Mutating a minibinder against the Rieske domain of NdmD

The starting design is a helical minibinder of 94 residues that rests its third and fourth helices on the Rieske domain of NdmD, an oxidoreductase from Pseudomonas putida.

Target sequence: WFPIATTEDLPKRHVFHATLLGQEMAIWRDDSGSVNAWENRCPHRGLRLTLGANTGNELRCQYHGWTYESGTGGCTFVPAHRDAPPPNAARVNTFPVREKHGFIWT

Starting binder sequence: HLSLLEVFQKIRKQVLRVYNKLKKNSSKKAQRRAKKVVLRILKKYIKLIKKHGVKKQYRRFKKIYKVAKKESDMLSLSETIVMIADSAIMEVQA

Folding the sequences together gives this model.
């Protein structure tokens, strides 16, 4: 387990950029207080998710506004195709994450 | 004259001894003694980390020092300090 961030790095509605052994990560806290450690890569077009927005319960990619659910990383909304269900294959890669003694561990 | 690696190894070793003692006896008295020892270890070696100029590690150890001042569960805290020291050792050797 590595101390990738501190509690102070994760204020509400923020996305923290981190790197561990060459792997870029998006670290963020949802409005319920749960922490996410995600690959910093949108599965749609590969843009860095740290350029997007923490909307409280989801992370929204900057490019086309695809949204991904806290915890699972599953796609929940595609703005251009709001009538269709989100594609199951569009999922952010997630990493194990823990919080202890003011540190975020992954 | 200690190298940066030796500083992290000494922190790990000395705090692990505190951890192992607390596993055997975690009374309130043992916890208070452990807290004094851990704070002394951290204060001593944080000065050396600062002199080596490693800002990332200095910030981590200063933060856990501040947490330790307020913590009462020294078994859990000692474990966390060992984990931080382990990560520092791995980063130096990487």
């Amino acid at each position: 387990w590595f101390p990738i961030a501190t509690t102070e790095d994760l204020p509400k509605r923020h996305v923290f950029h981190a790197t561990l052994l060459g792997q870029e990560m998006a670290i963020w806290r949802d409005d319920s207080g749960s922490v996410n450690a995600w690959e910093n890569r949108c599965p749609h077009r590969g843009l860095r998710l740290t350029l997007g927005a923490n909307t409280g319960n989801e992370l929204r990619c900057q490019y086309h506004g695809w949204t991904y659910e806290s915890g699972t990383g599953g796609c929940t909304f595609v703005p251009a195709h709001r009538d269709a269900p989100p594609p199951n294959a569009a999922r952010v890669n997630t990493f194990p994450v823990r919080e202890k003694h003011g540190f975020i561990w992954t | 004259h200690l190298s940066l690696l030796e500083v992290f190894q000494k922190i790990r070793k000395q705090v692990l001894r505190v951890y192992n003692k607390l596993k055997k006896n975690s009374s309130k008295k043992a916890q208070r003694r452990a807290k004094k020892v851990v704070l002394r270890i951290l204060k001593k070696y944080i000065k050396l980390i600062k002199k080596h100029g490693v800002k990332k590690q200095y910030r981590r150890f200063k933060k856990i020092y501040k947490v330790a001042k307020k913590e009462s569960d020294m078994l859990s805290l000692s474990e966390t300090i060992v984990m931080i020291a382990d990560s520092a050792i791995m980063e130096v050797q990487a």

On helix 3, binder R60, K63 and I64 gather around target F103, and K63 forms a salt bridge with target E8. Helix 4 runs from target K100 and H101, past W105, to F2 and P3. All structures and outcomes here come from computation, not from measurement. Each step mutates the incumbent, the best design so far, and is judged against it.

The first step combines Y45F and T80S, and is predicted to improve binding. Position 45, on helix 2, has no stable target contact with either side chain. On helix 4, serine keeps threonine's hydrogen bond to target H101 and its packing against H101 and W105, so the extra methyl group seems dispensable. Elsewhere, binder I84 reaches target P3, while binder E79 loses its salt bridge to target K100. Neither mutation can be credited alone, and both are carried forward.

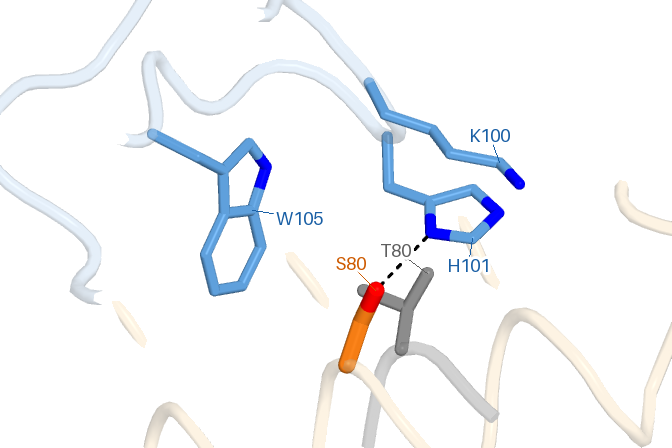
T80S beside target K100, H101 and W105, with the old side chain in gray, the new one in orange and the target residues in blue. Dashes in these pictures mark polar contacts in a single prediction; a bond that most other predictions lack is treated as absent in the text.

Next come K10L and R60F, whose predicted effect is positive. Position 10, on helix 1, stays out of the interface. At position 60, arginine hydrogen-bonds to the backbone of target P3 and leans on F103. Phenylalanine gives up that bond but lies against P3, A5, T6 and F103. A ring plausibly suits this largely nonpolar patch better than a charged chain, although K10L may also contribute. Both mutations join the incumbent.

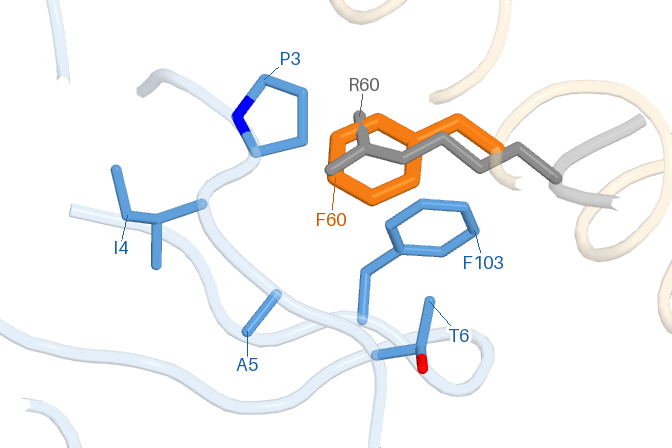
R60F among target P3, I4, A5, T6 and F103.

S76Q, on helix 4, is predicted to impair binding severely. The serine hydrogen-bonds to target K100, and the longer glutamine may not fit the same space. The mutant cannot be placed reliably on the target, so that explanation is tentative. S76 stays.

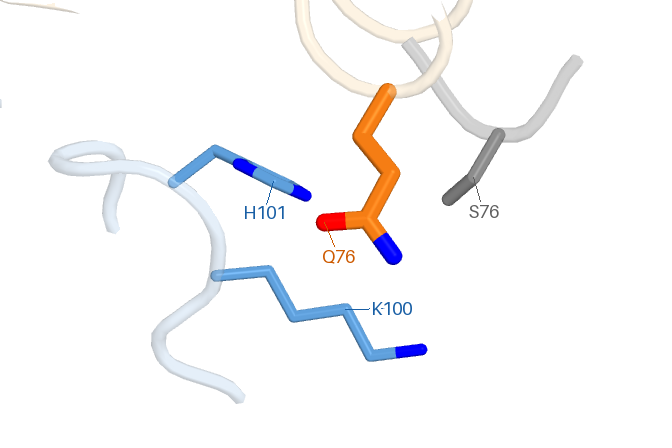
S76Q near target K100 and H101.

One residue along, L77S leaves predicted binding about the same. Leucine rests on target H101, whereas serine only grazes it. Binder S76 gains a hydrogen bond to that histidine, but whether this compensates is unclear. The mutation is not kept.

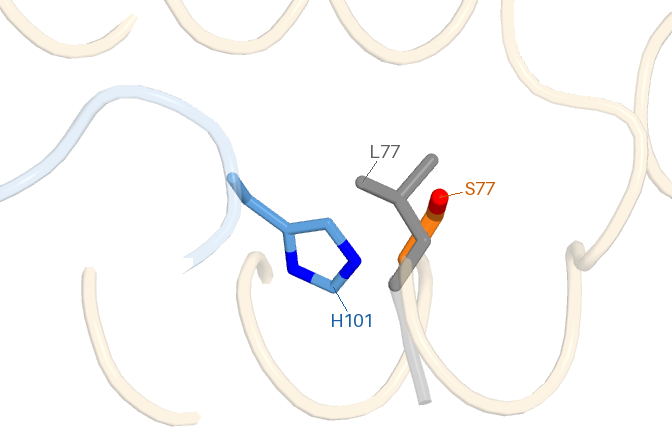
L77S next to target H101.

Pairing R59N with K63Y on helix 3 has a neutral predicted effect. Asparagine loses arginine's hydrogen bond to target T6 and its salt bridge to D9. Tyrosine keeps lysine's packing on target T6, G102 and F103, and exchanges the E8 salt bridge for packing on E8 and a hydrogen bond to T7. Binder K66 now pairs with E8, so gains may offset losses. The incumbent stands.

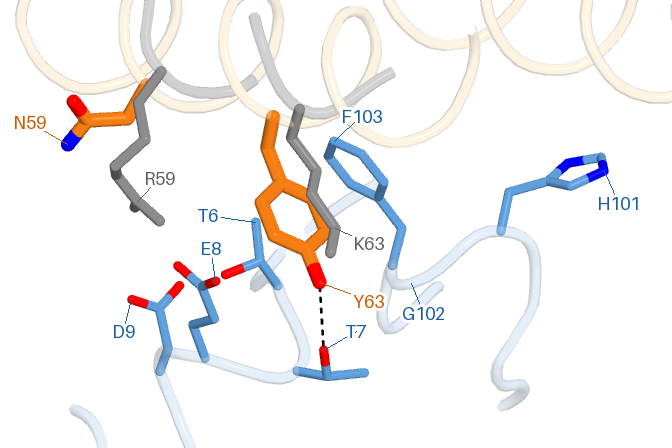
R59N and K63Y with target T6, T7, E8, D9, G102 and F103.

Together, V67H and E71Y are predicted to diminish binding sharply. Valine, on helix 3, lies against target H101, while histidine bonds to that residue's backbone and touches F103. In the adjoining loop, tyrosine packs against and hydrogen-bonds to H101, which glutamate hardly reaches. However, binder R59 loses its links to target T6 and D9, and binder F60 leaves T6. The larger side chains may shift helix 3, gaining local contacts at the expense of the overall fit. Both are discarded.

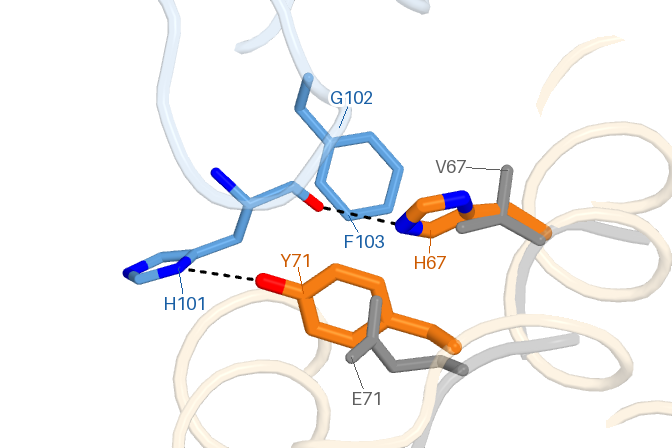
V67H and E71Y around target H101, G102 and F103, with the old binder laid onto the new pose.

With V67T, predicted binding is essentially unchanged. Threonine, close to valine in shape, keeps the contact with target H101 and adds a hydrogen bond to its backbone. Such a bond may only repay the cost of taking a hydroxyl out of water. Valine is retained.

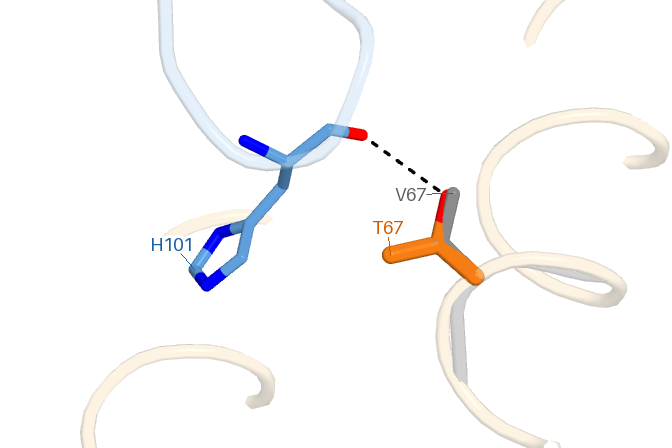
V67T beside target H101.

S87A, on helix 4, makes no appreciable difference to predicted binding. Serine touches target P3, and alanine touches both P3 and F2, while binder E91 replaces M90 against F2. The hydroxyl appears unnecessary on this nonpolar surface, but removing it brings no advantage, so S87 remains.

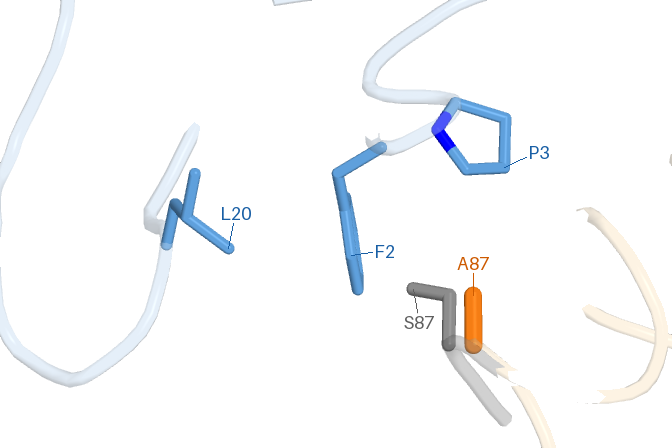
S87A with target F2, P3 and L20.

The next step makes R17K and I64A, and predicted binding holds level. Position 17, on helix 1, has no lasting target contact before or after. On helix 3, alanine gives up most of isoleucine's contact with target F103. That packing may be dispensable, or new contacts, such as binder M90 on target L21, may cover for it. Neither mutation is adopted.

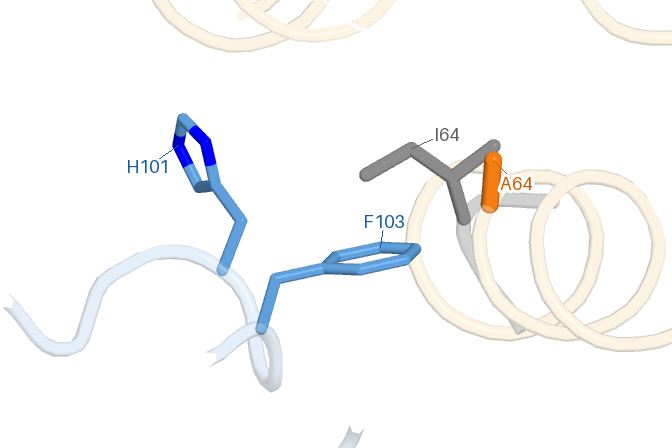
I64A near target H101 and F103.

For F45Y with F60Q, the predicted effect is negative. The restored Y45 still does not engage the target. Glutamine at 60 keeps only target F103, losing the ring's contacts with P3, A5 and T6, and binder R59 lets go of target T6 and D9. This supports the value of a ring at 60, though the reversion at 45 could share the blame. Both phenylalanines stay.

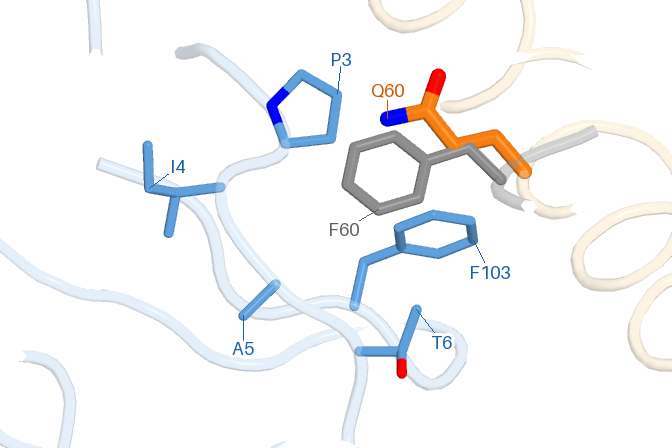
F60Q among target P3, I4, A5, T6 and F103.

Introducing S80Y and I84W is predicted to impair binding greatly. In the incumbent, S80 sits against target H101 and W105, and I84, a turn further along helix 4, against P3, F103 and W105. The mutant has no trustworthy bound arrangement to inspect. Large rings probably overfill this close-fitting face, though either mutation could be responsible. The pair is dropped.

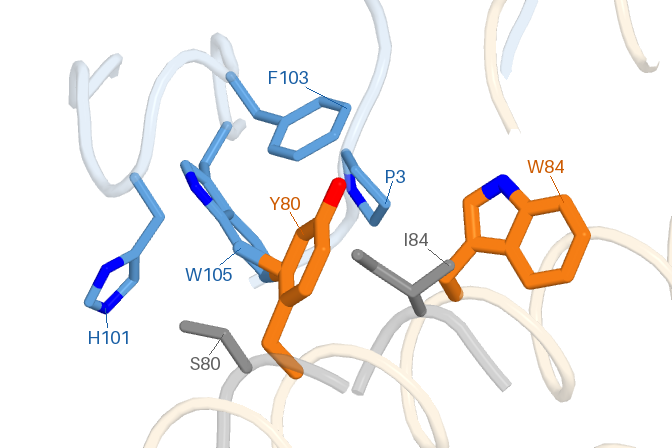
S80Y and I84W with target P3, H101, F103 and W105.

F60Y and S80D, made together, are predicted to diminish binding. Tyrosine preserves the ring's packing on target P3, T6 and F103, and hydrogen-bonds to the backbone of A5. Aspartate keeps serine's hydrogen bond to target H101 and its contact with W105, but no longer packs against H101. Partly burying a charge beside tryptophan may be costly, although this step does not separate the mutations. The incumbent is unchanged.

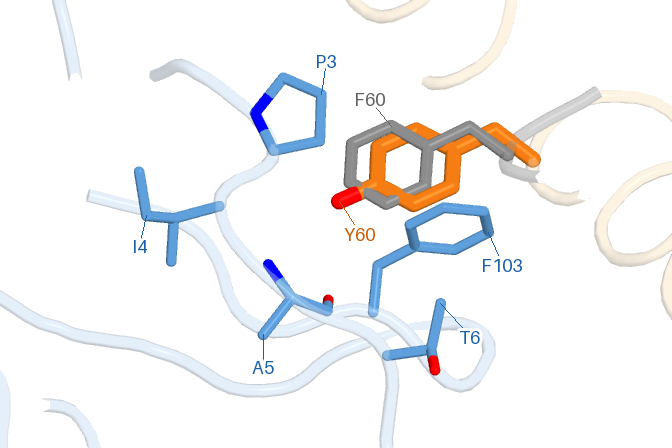
F60Y beside target P3, I4, A5, T6 and F103.

L77N has a negative predicted effect. Asparagine only brushes target H101, where leucine lies against it. Serine loses the same packing without penalty, and the shifts elsewhere are similar, so the contacts do not explain the difference. Leucine is kept.

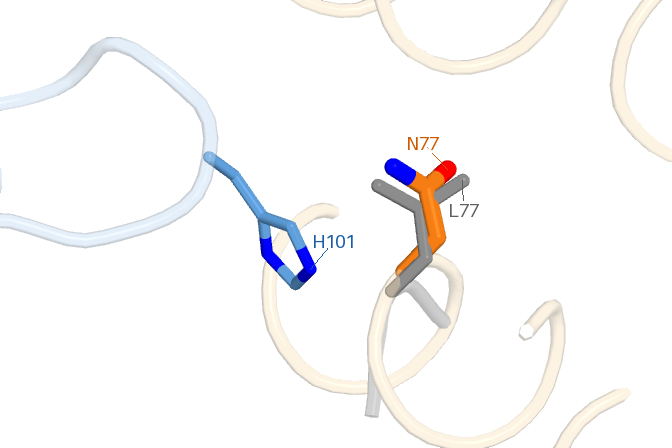
L77N next to target H101.

Combining F60Y with I64A leaves predicted binding roughly where it is. Tyrosine again keeps most of phenylalanine's packing and bonds to the backbone of target A5, while alanine largely withdraws from target F103. Tolerance of tyrosine here points to S80D as the likelier liability in the earlier pairing. Neither mutation is carried forward.

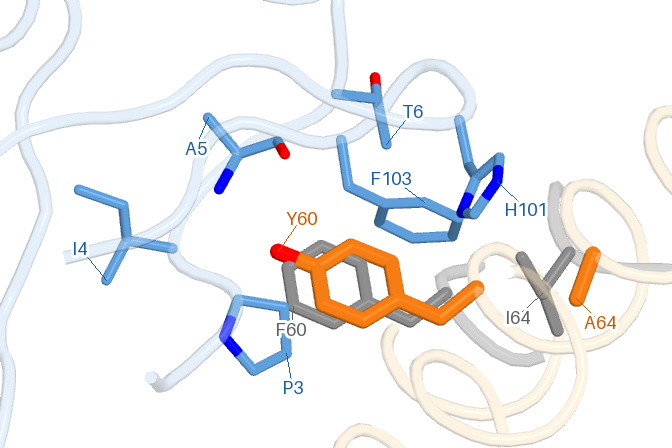
F60Y and I64A with target P3, A5, T6, H101 and F103.

M90A, near the end of helix 4, is predicted to boost binding slightly. Methionine lies on target F2, whereas alanine leaves F2 and just skims L21. These contacts offer no clear reason for the small gain. The mutant becomes the incumbent.

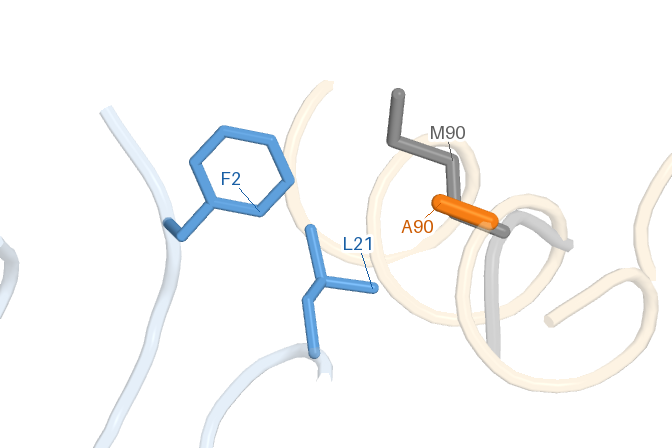
M90A near target F2 and L21.

The best design overall carries K10L, Y45F, R60F, T80S and M90A. Its interface is modelled with confidence, and it is predicted to bind far better than the starting design.

Final binder sequence: HLSLLEVFQLIRKQVLRVYNKLKKNSSKKAQRRAKKVVLRILKKFIKLIKKHGVKKQYRFFKKIYKVAKKESDMLSLSESIVMIADSAIAEVQA

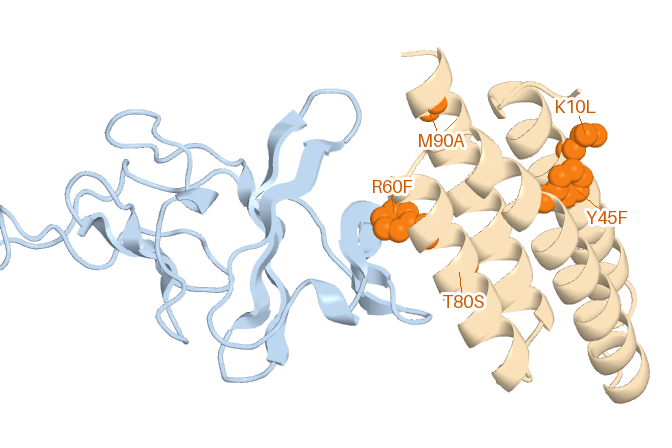
The final complex, with the target in pale blue, the binder in pale orange and the side chains that differ from the start as orange spheres.

On helix 3, the predictions favor an aromatic ring at binder position 60, spread over target P3 to T6 and F103. Binder R59 and K63 pair with target D9 and E8, although these particular salt bridges appear replaceable. On helix 4, they favor small, uncharged hydrogen-bonding residues, with S76 facing target K100 and S80 facing H101 and W105, alongside the aliphatic I84 against P3, F103 and W105. Alanine is marginally preferred to methionine at binder position 90, and the binder tolerates alanine at 64 or 87, threonine at 67 and serine at 77.

The predictions argue against glutamine at binder position 76 and asparagine at 77. On the less direct evidence of paired mutations, they also discourage glutamine at 60, aspartate at 80, and bulky rings at 80 and 84 or at 67 and 71, even where those rings add hydrogen bonds.